# Mutating a nanobody against an acyl carrier protein

The target is an acyl carrier protein from Actinomadura.

Target sequence: MDGGQAHKLVAQAIERLTPDVDLGTLDDQADLRDELALDSIDFLVFVDMIGKQVGHLIQEYDYPVLTTVGGCVDYLQEQGSGSYVHTWS

Starting nanobody, numbered sequentially: QVKLEESGGGSVQAGGSLRLSCAASGHISSLYVMGWFRQVPGKEREGVARILSADGATWYADSVRDRFTISQDNAKNTVYLQMNSLKLEDTAIYYCTLINIDDDYSYREPLVWGQGTQVTVSS

Every structure here is computed, and every effect comes from comparing modelled interfaces, with nothing measured in a lab.

1. What do R50E and I101D do to the starting design? They make it a poorer predicted binder. The nanobody's Arg50 hydrogen bonds to target Ser40 and rests against Ile41, while its Ile101 grazes target Ile41 and Val45. The variant has no reliable placement, so its contacts are unknown. Two new acids probably sit badly beside a greasy patch flanked by the target's own Asp39 and Asp42.

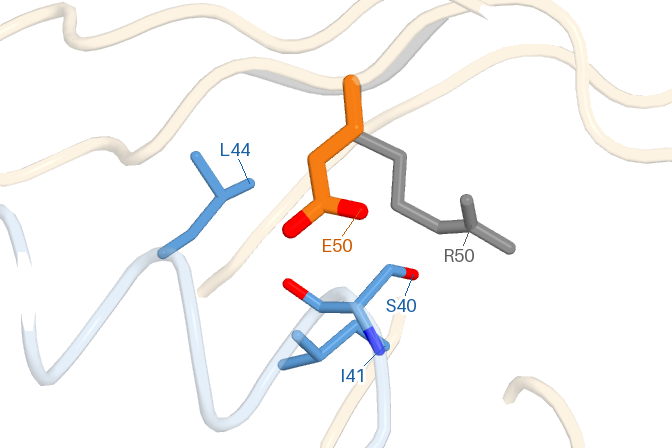
R50E laid onto the earlier pose near target Ser40, Ile41 and Leu44, with the old side chain gray, the new one orange and target residues blue. In every panel, a dashed line is a polar contact in that particular model; some don't hold up in repeat predictions, and the text doesn't count them.

2. How does the pair V33I and A54S fare? This too is a poorer predicted binder. Originally, the nanobody's Val33 sits against target Ile41, and its Ala54 just reaches target Asp48. Isoleucine could crowd the first contact, but with two mutations and no trustworthy complex, neither can be singled out.

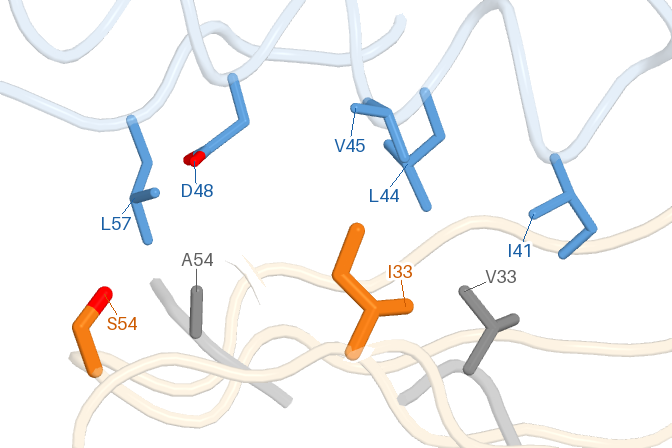
V33I and A54S with target Ile41, Leu44, Val45, Asp48 and Leu57.

3. What about D104W alone? The result is a poorer predicted binder, and the starting design remains the current lead. Asp104, in the nanobody's CDR3 loop, only brushes target Arg16, and the variant's position is uncertain. The acid may offer a loose attraction to that arginine, or tryptophan may be too bulky for the loop.

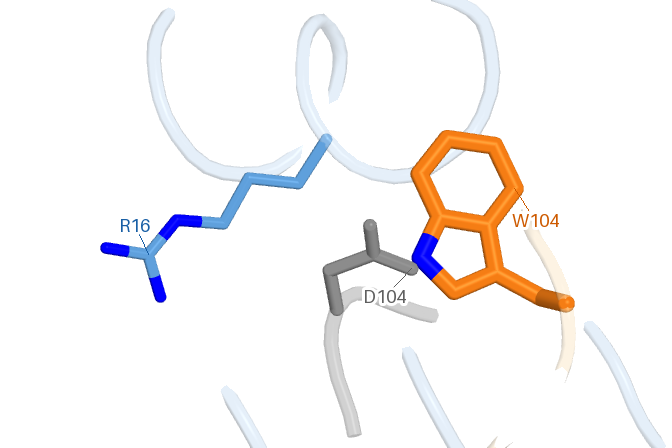
D104W laid onto the earlier pose beside target Arg16.

4. What comes of L52I with T58V? Together they give a better predicted binder, which becomes the current lead. In CDR2, Leu52 lies against target Asp48; Ile52 keeps that contact and adds target Val45, a natural partner for a branched hydrocarbon. The nanobody's position 58 hydrogen bonds through its backbone to target Tyr63 both before and after. The extra packing is the visible difference, though this round cannot divide the credit.

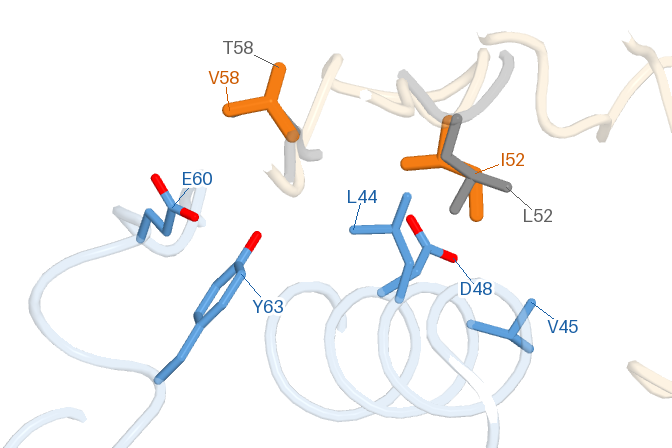
L52I and T58V with target Leu44, Val45, Asp48, Glu60 and Tyr63.

5. How does the current lead respond to G56W and Y105W? It turns into a much poorer predicted binder. The nanobody's Tyr105 lies on target Val45 and Met49 and hydrogen bonds to Asp48 and Lys52. The variant docks differently, with Trp105 against target Arg16, and its Trp56 finds no lasting partner where Gly56 skimmed target Leu57. Either the lost hydroxyl or the added bulk could drive the shift.

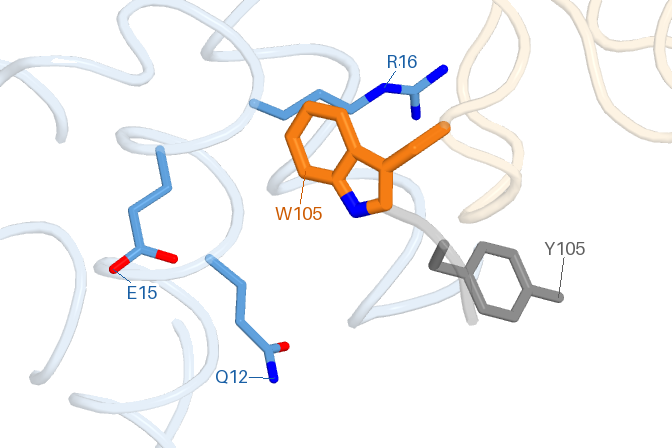
Y105W, with the old binder laid onto the new pose, near target Gln12, Glu15 and Arg16.

6. Where do I52N and D104W take the design? They yield a far poorer predicted binder, with no dependable pose. The nanobody's Ile52 contacts target Val45 and Asp48, and polar asparagine is probably a weak substitute against the valine. D104W, which replaces a marginal contact with target Arg16, already hurt by itself in round 3, so both may contribute.

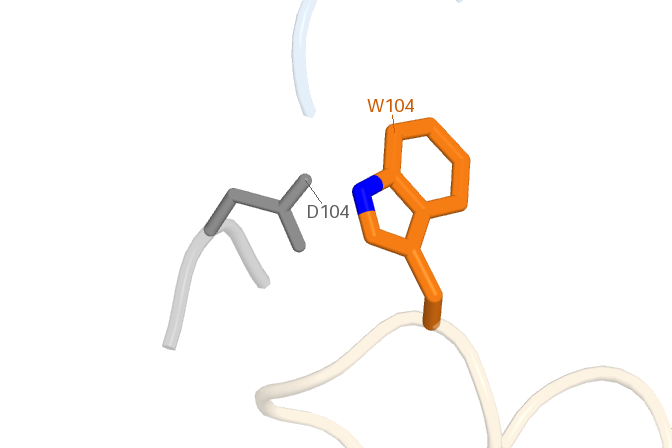
D104W laid onto the earlier pose, with no target residue close enough to draw.

7. What happens with R50K and I51V? The variant is a much poorer predicted binder and cannot be placed with confidence. Lysine keeps the charge of the nanobody's Arg50 but lacks its flat, branched tip, which may matter for bonding to target Ser40 and covering Ile41. The nanobody's Ile51 hardly meets target Leu44, so shortening it might act through the shape of CDR2.

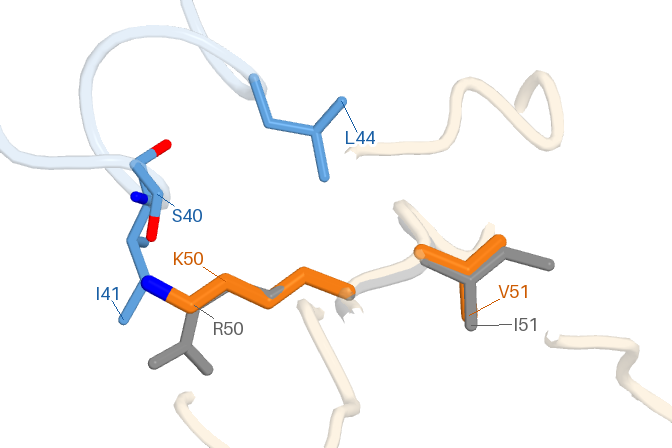
R50K and I51V laid onto the earlier pose near target Ser40, Ile41 and Leu44.

8. Do A54E and Y107L change the picture? A far poorer predicted binder results, and its docking is unresolved. The nanobody's Ala54 lies at the edge of target Asp48 and Lys52, where a glutamate might be repelled by the acid despite the nearby lysine. Its Tyr107 has no consistent target contact, so any cost there is unexplained by the interface.

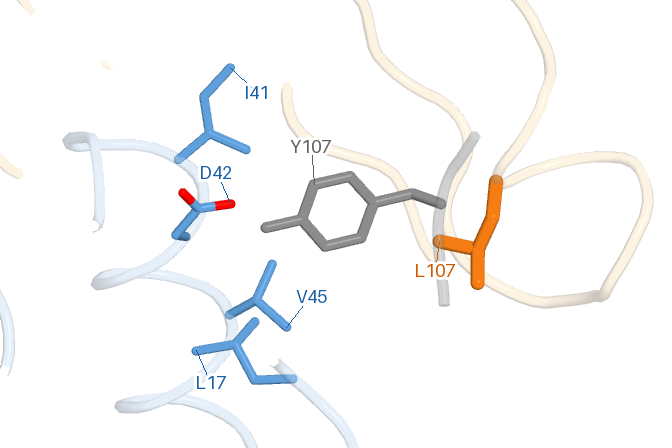
Y107L laid onto the earlier pose near target Leu17, Ile41, Asp42 and Val45.

9. And I51Y combined with Y107I? This pair makes a much poorer predicted binder, again without a clear pose. The contacts say little, since the nanobody's Ile51 only grazes target Leu44 and its Tyr107 holds nothing steadily. Both residues may help support the binding loops.

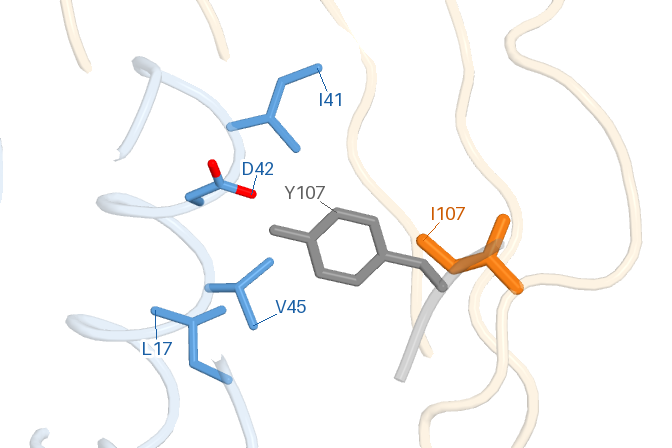
Y107I laid onto the earlier pose near target Leu17, Ile41, Asp42 and Val45.

10. What is the effect of V33R and D104A? The design becomes a far poorer predicted binder, with no reliable complex to inspect. The nanobody's compact Val33 meets target Ile41, a hydrophobic spot that probably suits a long, charged arginine badly. D104A also removes the acid near target Arg16, so the cause stays open.

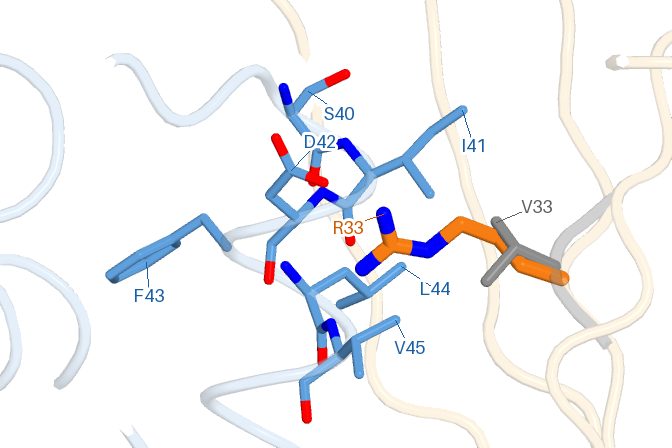
V33R laid onto the earlier pose beside the target stretch from Ser40 to Val45.

11. What if V58T restores the original threonine? That single mutation gives a much poorer predicted binder whose placement is uncertain. Val58 therefore matters in the current lead, and L52I alone does not preserve the gain of round 4. The contacts do not explain why, because either residue can make the backbone hydrogen bond to target Tyr63. Perhaps a methyl group fits the surroundings better than a hydroxyl.

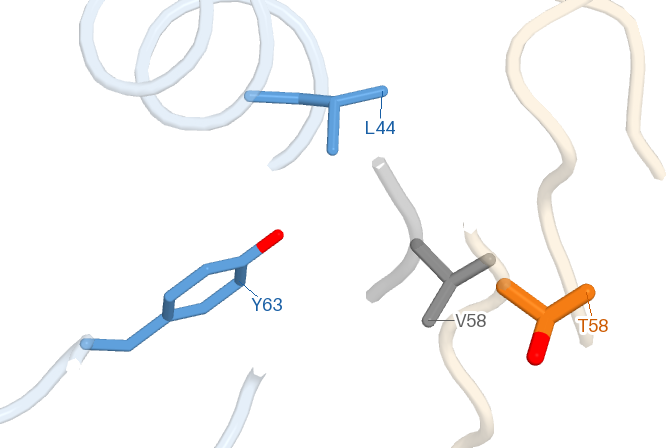
V58T with target Leu44 and Tyr63.

12. How do V58A and I101V turn out? They produce a far poorer predicted binder that settles into no convincing position. Alanine could still bond through its backbone to target Tyr63, so the result fits a role for the nanobody's Val58 side chain. However, its Ile101 rests on target Val45 in the current lead, and trimming that residue may cost packing too.

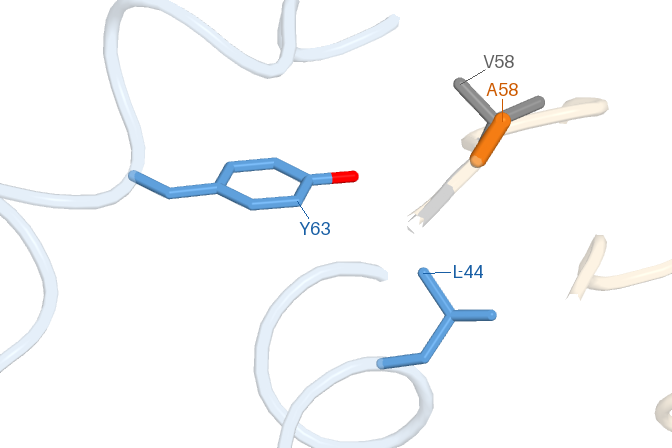
V58A laid onto the earlier pose near target Leu44 and Tyr63.

13. What do R50Y and A54S bring? This design is a much better predicted binder, and both mutations join the current lead. Like the arginine, Tyr50 hydrogen bonds to target Ser40 and lies against Ser40 and Ile41, but it offers an uncharged ring that may suit the isoleucine better. Ser54 turns a faint contact with target Asp48 into a hydrogen bond. Elsewhere, the nanobody's Phe37 reaches target Ile41 and its Tyr105 leans on target Lys52. A54S was also part of the losing pair in round 2, so the credit belongs to this combination.

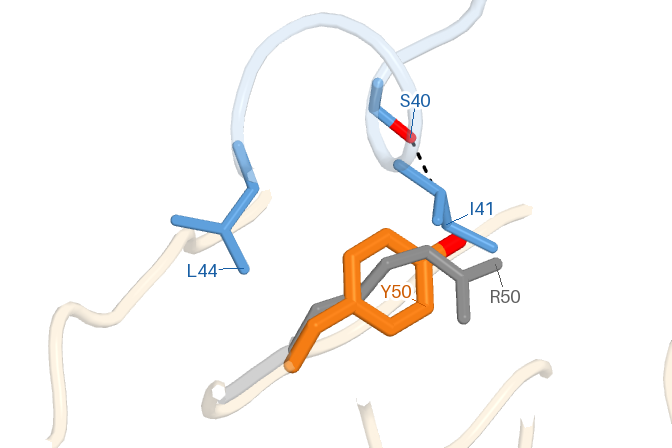
R50Y with target Ser40, Ile41 and Leu44.

14. What does D55L do? It makes a better predicted binder and is carried forward. The nanobody's Asp55 touches target Leu57 but holds a negative charge close to target Asp48. Leu55 keeps the Leu57 contact and extends across target Gly51 and Lys52. Less repulsion and broader packing probably outweigh the loss of contact between the nanobody's Phe37 and target Ile41.

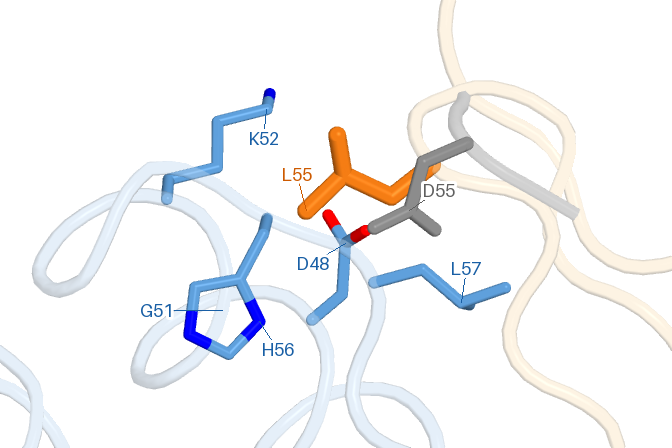
D55L with target Asp48, Gly51, Lys52, His56 and Leu57.

15. How does A57Y with Y105F compare? It is a much poorer predicted binder than the current lead. Where Ala57 only skimmed the surface, Tyr57 presses on target Val47, Asp48, Gly51, Leu57, Ile58 and Tyr63 and hydrogen bonds to the Ile58 backbone. Phe105 keeps target Val45 and Met49, but loses the hydrogen bonds to Asp48 and Lys52 and the packing against Arg16 and Asp48. The nanobody's Leu55 and Trp59 also let go of target Leu57 and Leu44, respectively. The missing hydroxyl is a likely cost, though the new ring at 57 may also displace its neighbours.

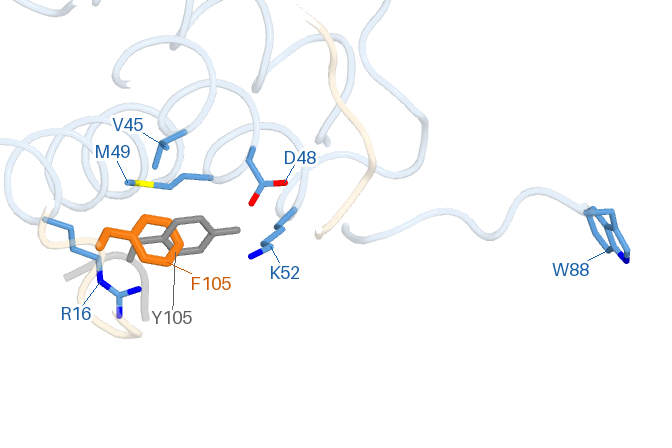
Y105F with target Arg16, Val45, Asp48, Met49, Lys52 and Trp88.

16. What follows from I51F and I99F? The outcome is a poorer predicted binder. Neither ring finds a new partner: position 51 still just grazes target Leu44, and position 99 still sits on target Ile41. The nanobody's Ser54 gains a hydrogen bond to target Lys52, but its Arg108 loses a salt bridge to target Asp39. The extra bulk may nudge CDR3 out of its preferred position.

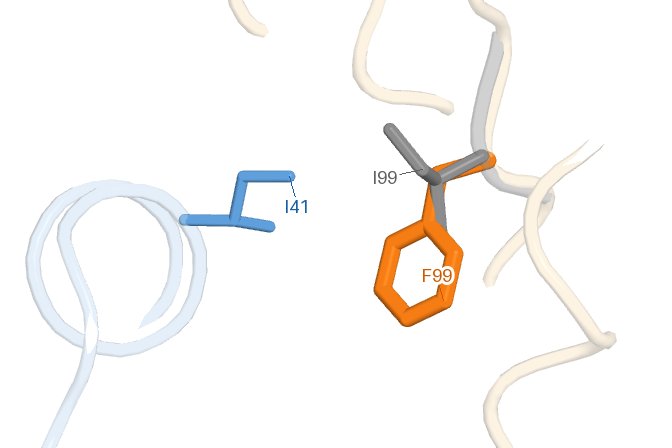
I99F with target Ile41.

17. What about I52W together with L55I? They leave a far poorer predicted binder. Trp52 retains the contacts of Ile52 with target Leu44, Val45 and Asp48 and adds a hydrogen bond to Asp48, while the nanobody's Ser54 loses its own bond to that acid. Ile55 holds target Leu57 but gives up Gly51 and Lys52. The nanobody's Val33 also moves from target Ile41 to Leu44, and its Trp59 trades target Leu44 for Tyr63, suggesting that the new shapes disturb the fit well beyond the mutated sites.

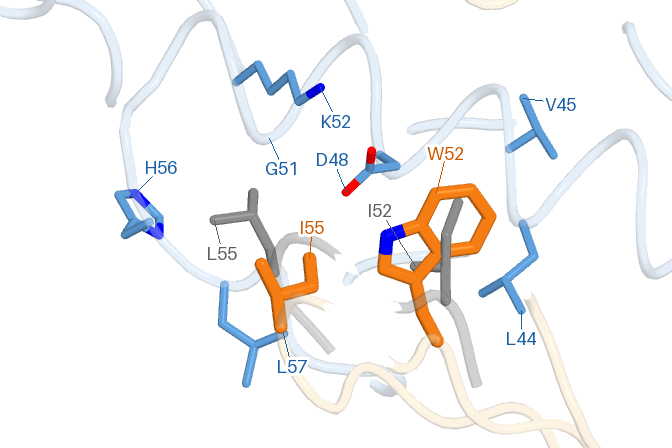
I52W and L55I with target Leu44, Val45, Asp48, Gly51, Lys52 and Leu57.

The best design is the one from round 14, carrying R50Y, L52I, A54S, D55L and T58V. It is a much better predicted binder than the starting nanobody, and its interface is modelled with confidence.

Final sequence: QVKLEESGGGSVQAGGSLRLSCAASGHISSLYVMGWFRQVPGKEREGVAYIISSLGAVWYADSVRDRFTISQDNAKNTVYLQMNSLKLEDTAIYYCTLINIDDDYSYREPLVWGQGTQVTVSS

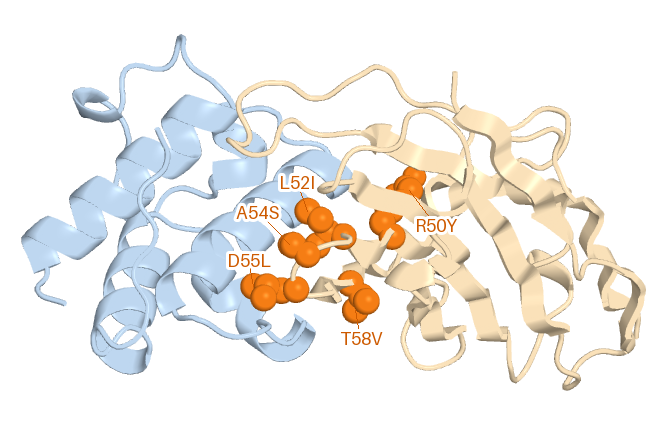
The whole final complex, with the target pale blue, the binder pale orange and side chains that differ from the start as orange spheres.

The predictions favor a binder that covers the target's helical Ile41, Leu44 and Val45 with closely fitting, mostly hydrophobic side chains. The nanobody's Val33, Tyr50 and Ile99 gather around target Ile41, its Ile52 spans target Leu44 and Val45, and its Trp59 lies on target Ser40 and Leu44. Leucine is preferred to aspartate at binder position 55, and valine to threonine at 58.

Around that patch, they favor matched polar partners. Hydroxyls on the nanobody's Ser54 and Tyr105 suit target Asp48, with Tyr105 also bonding to target Lys52. The nanobody's Arg108 pairs with target Asp39 and Asp42, and its Arg65 with target Glu60, though neither arginine was mutated.

The predictions disfavor new acids near the target's acidic residues, extra bulk at binder positions 33, 52 and 99, tryptophan at 104, and replacement of the nanobody's Ile51, Tyr105 or Tyr107. Most of these warnings come from paired mutations, so they are firmer for the combinations than for any one position.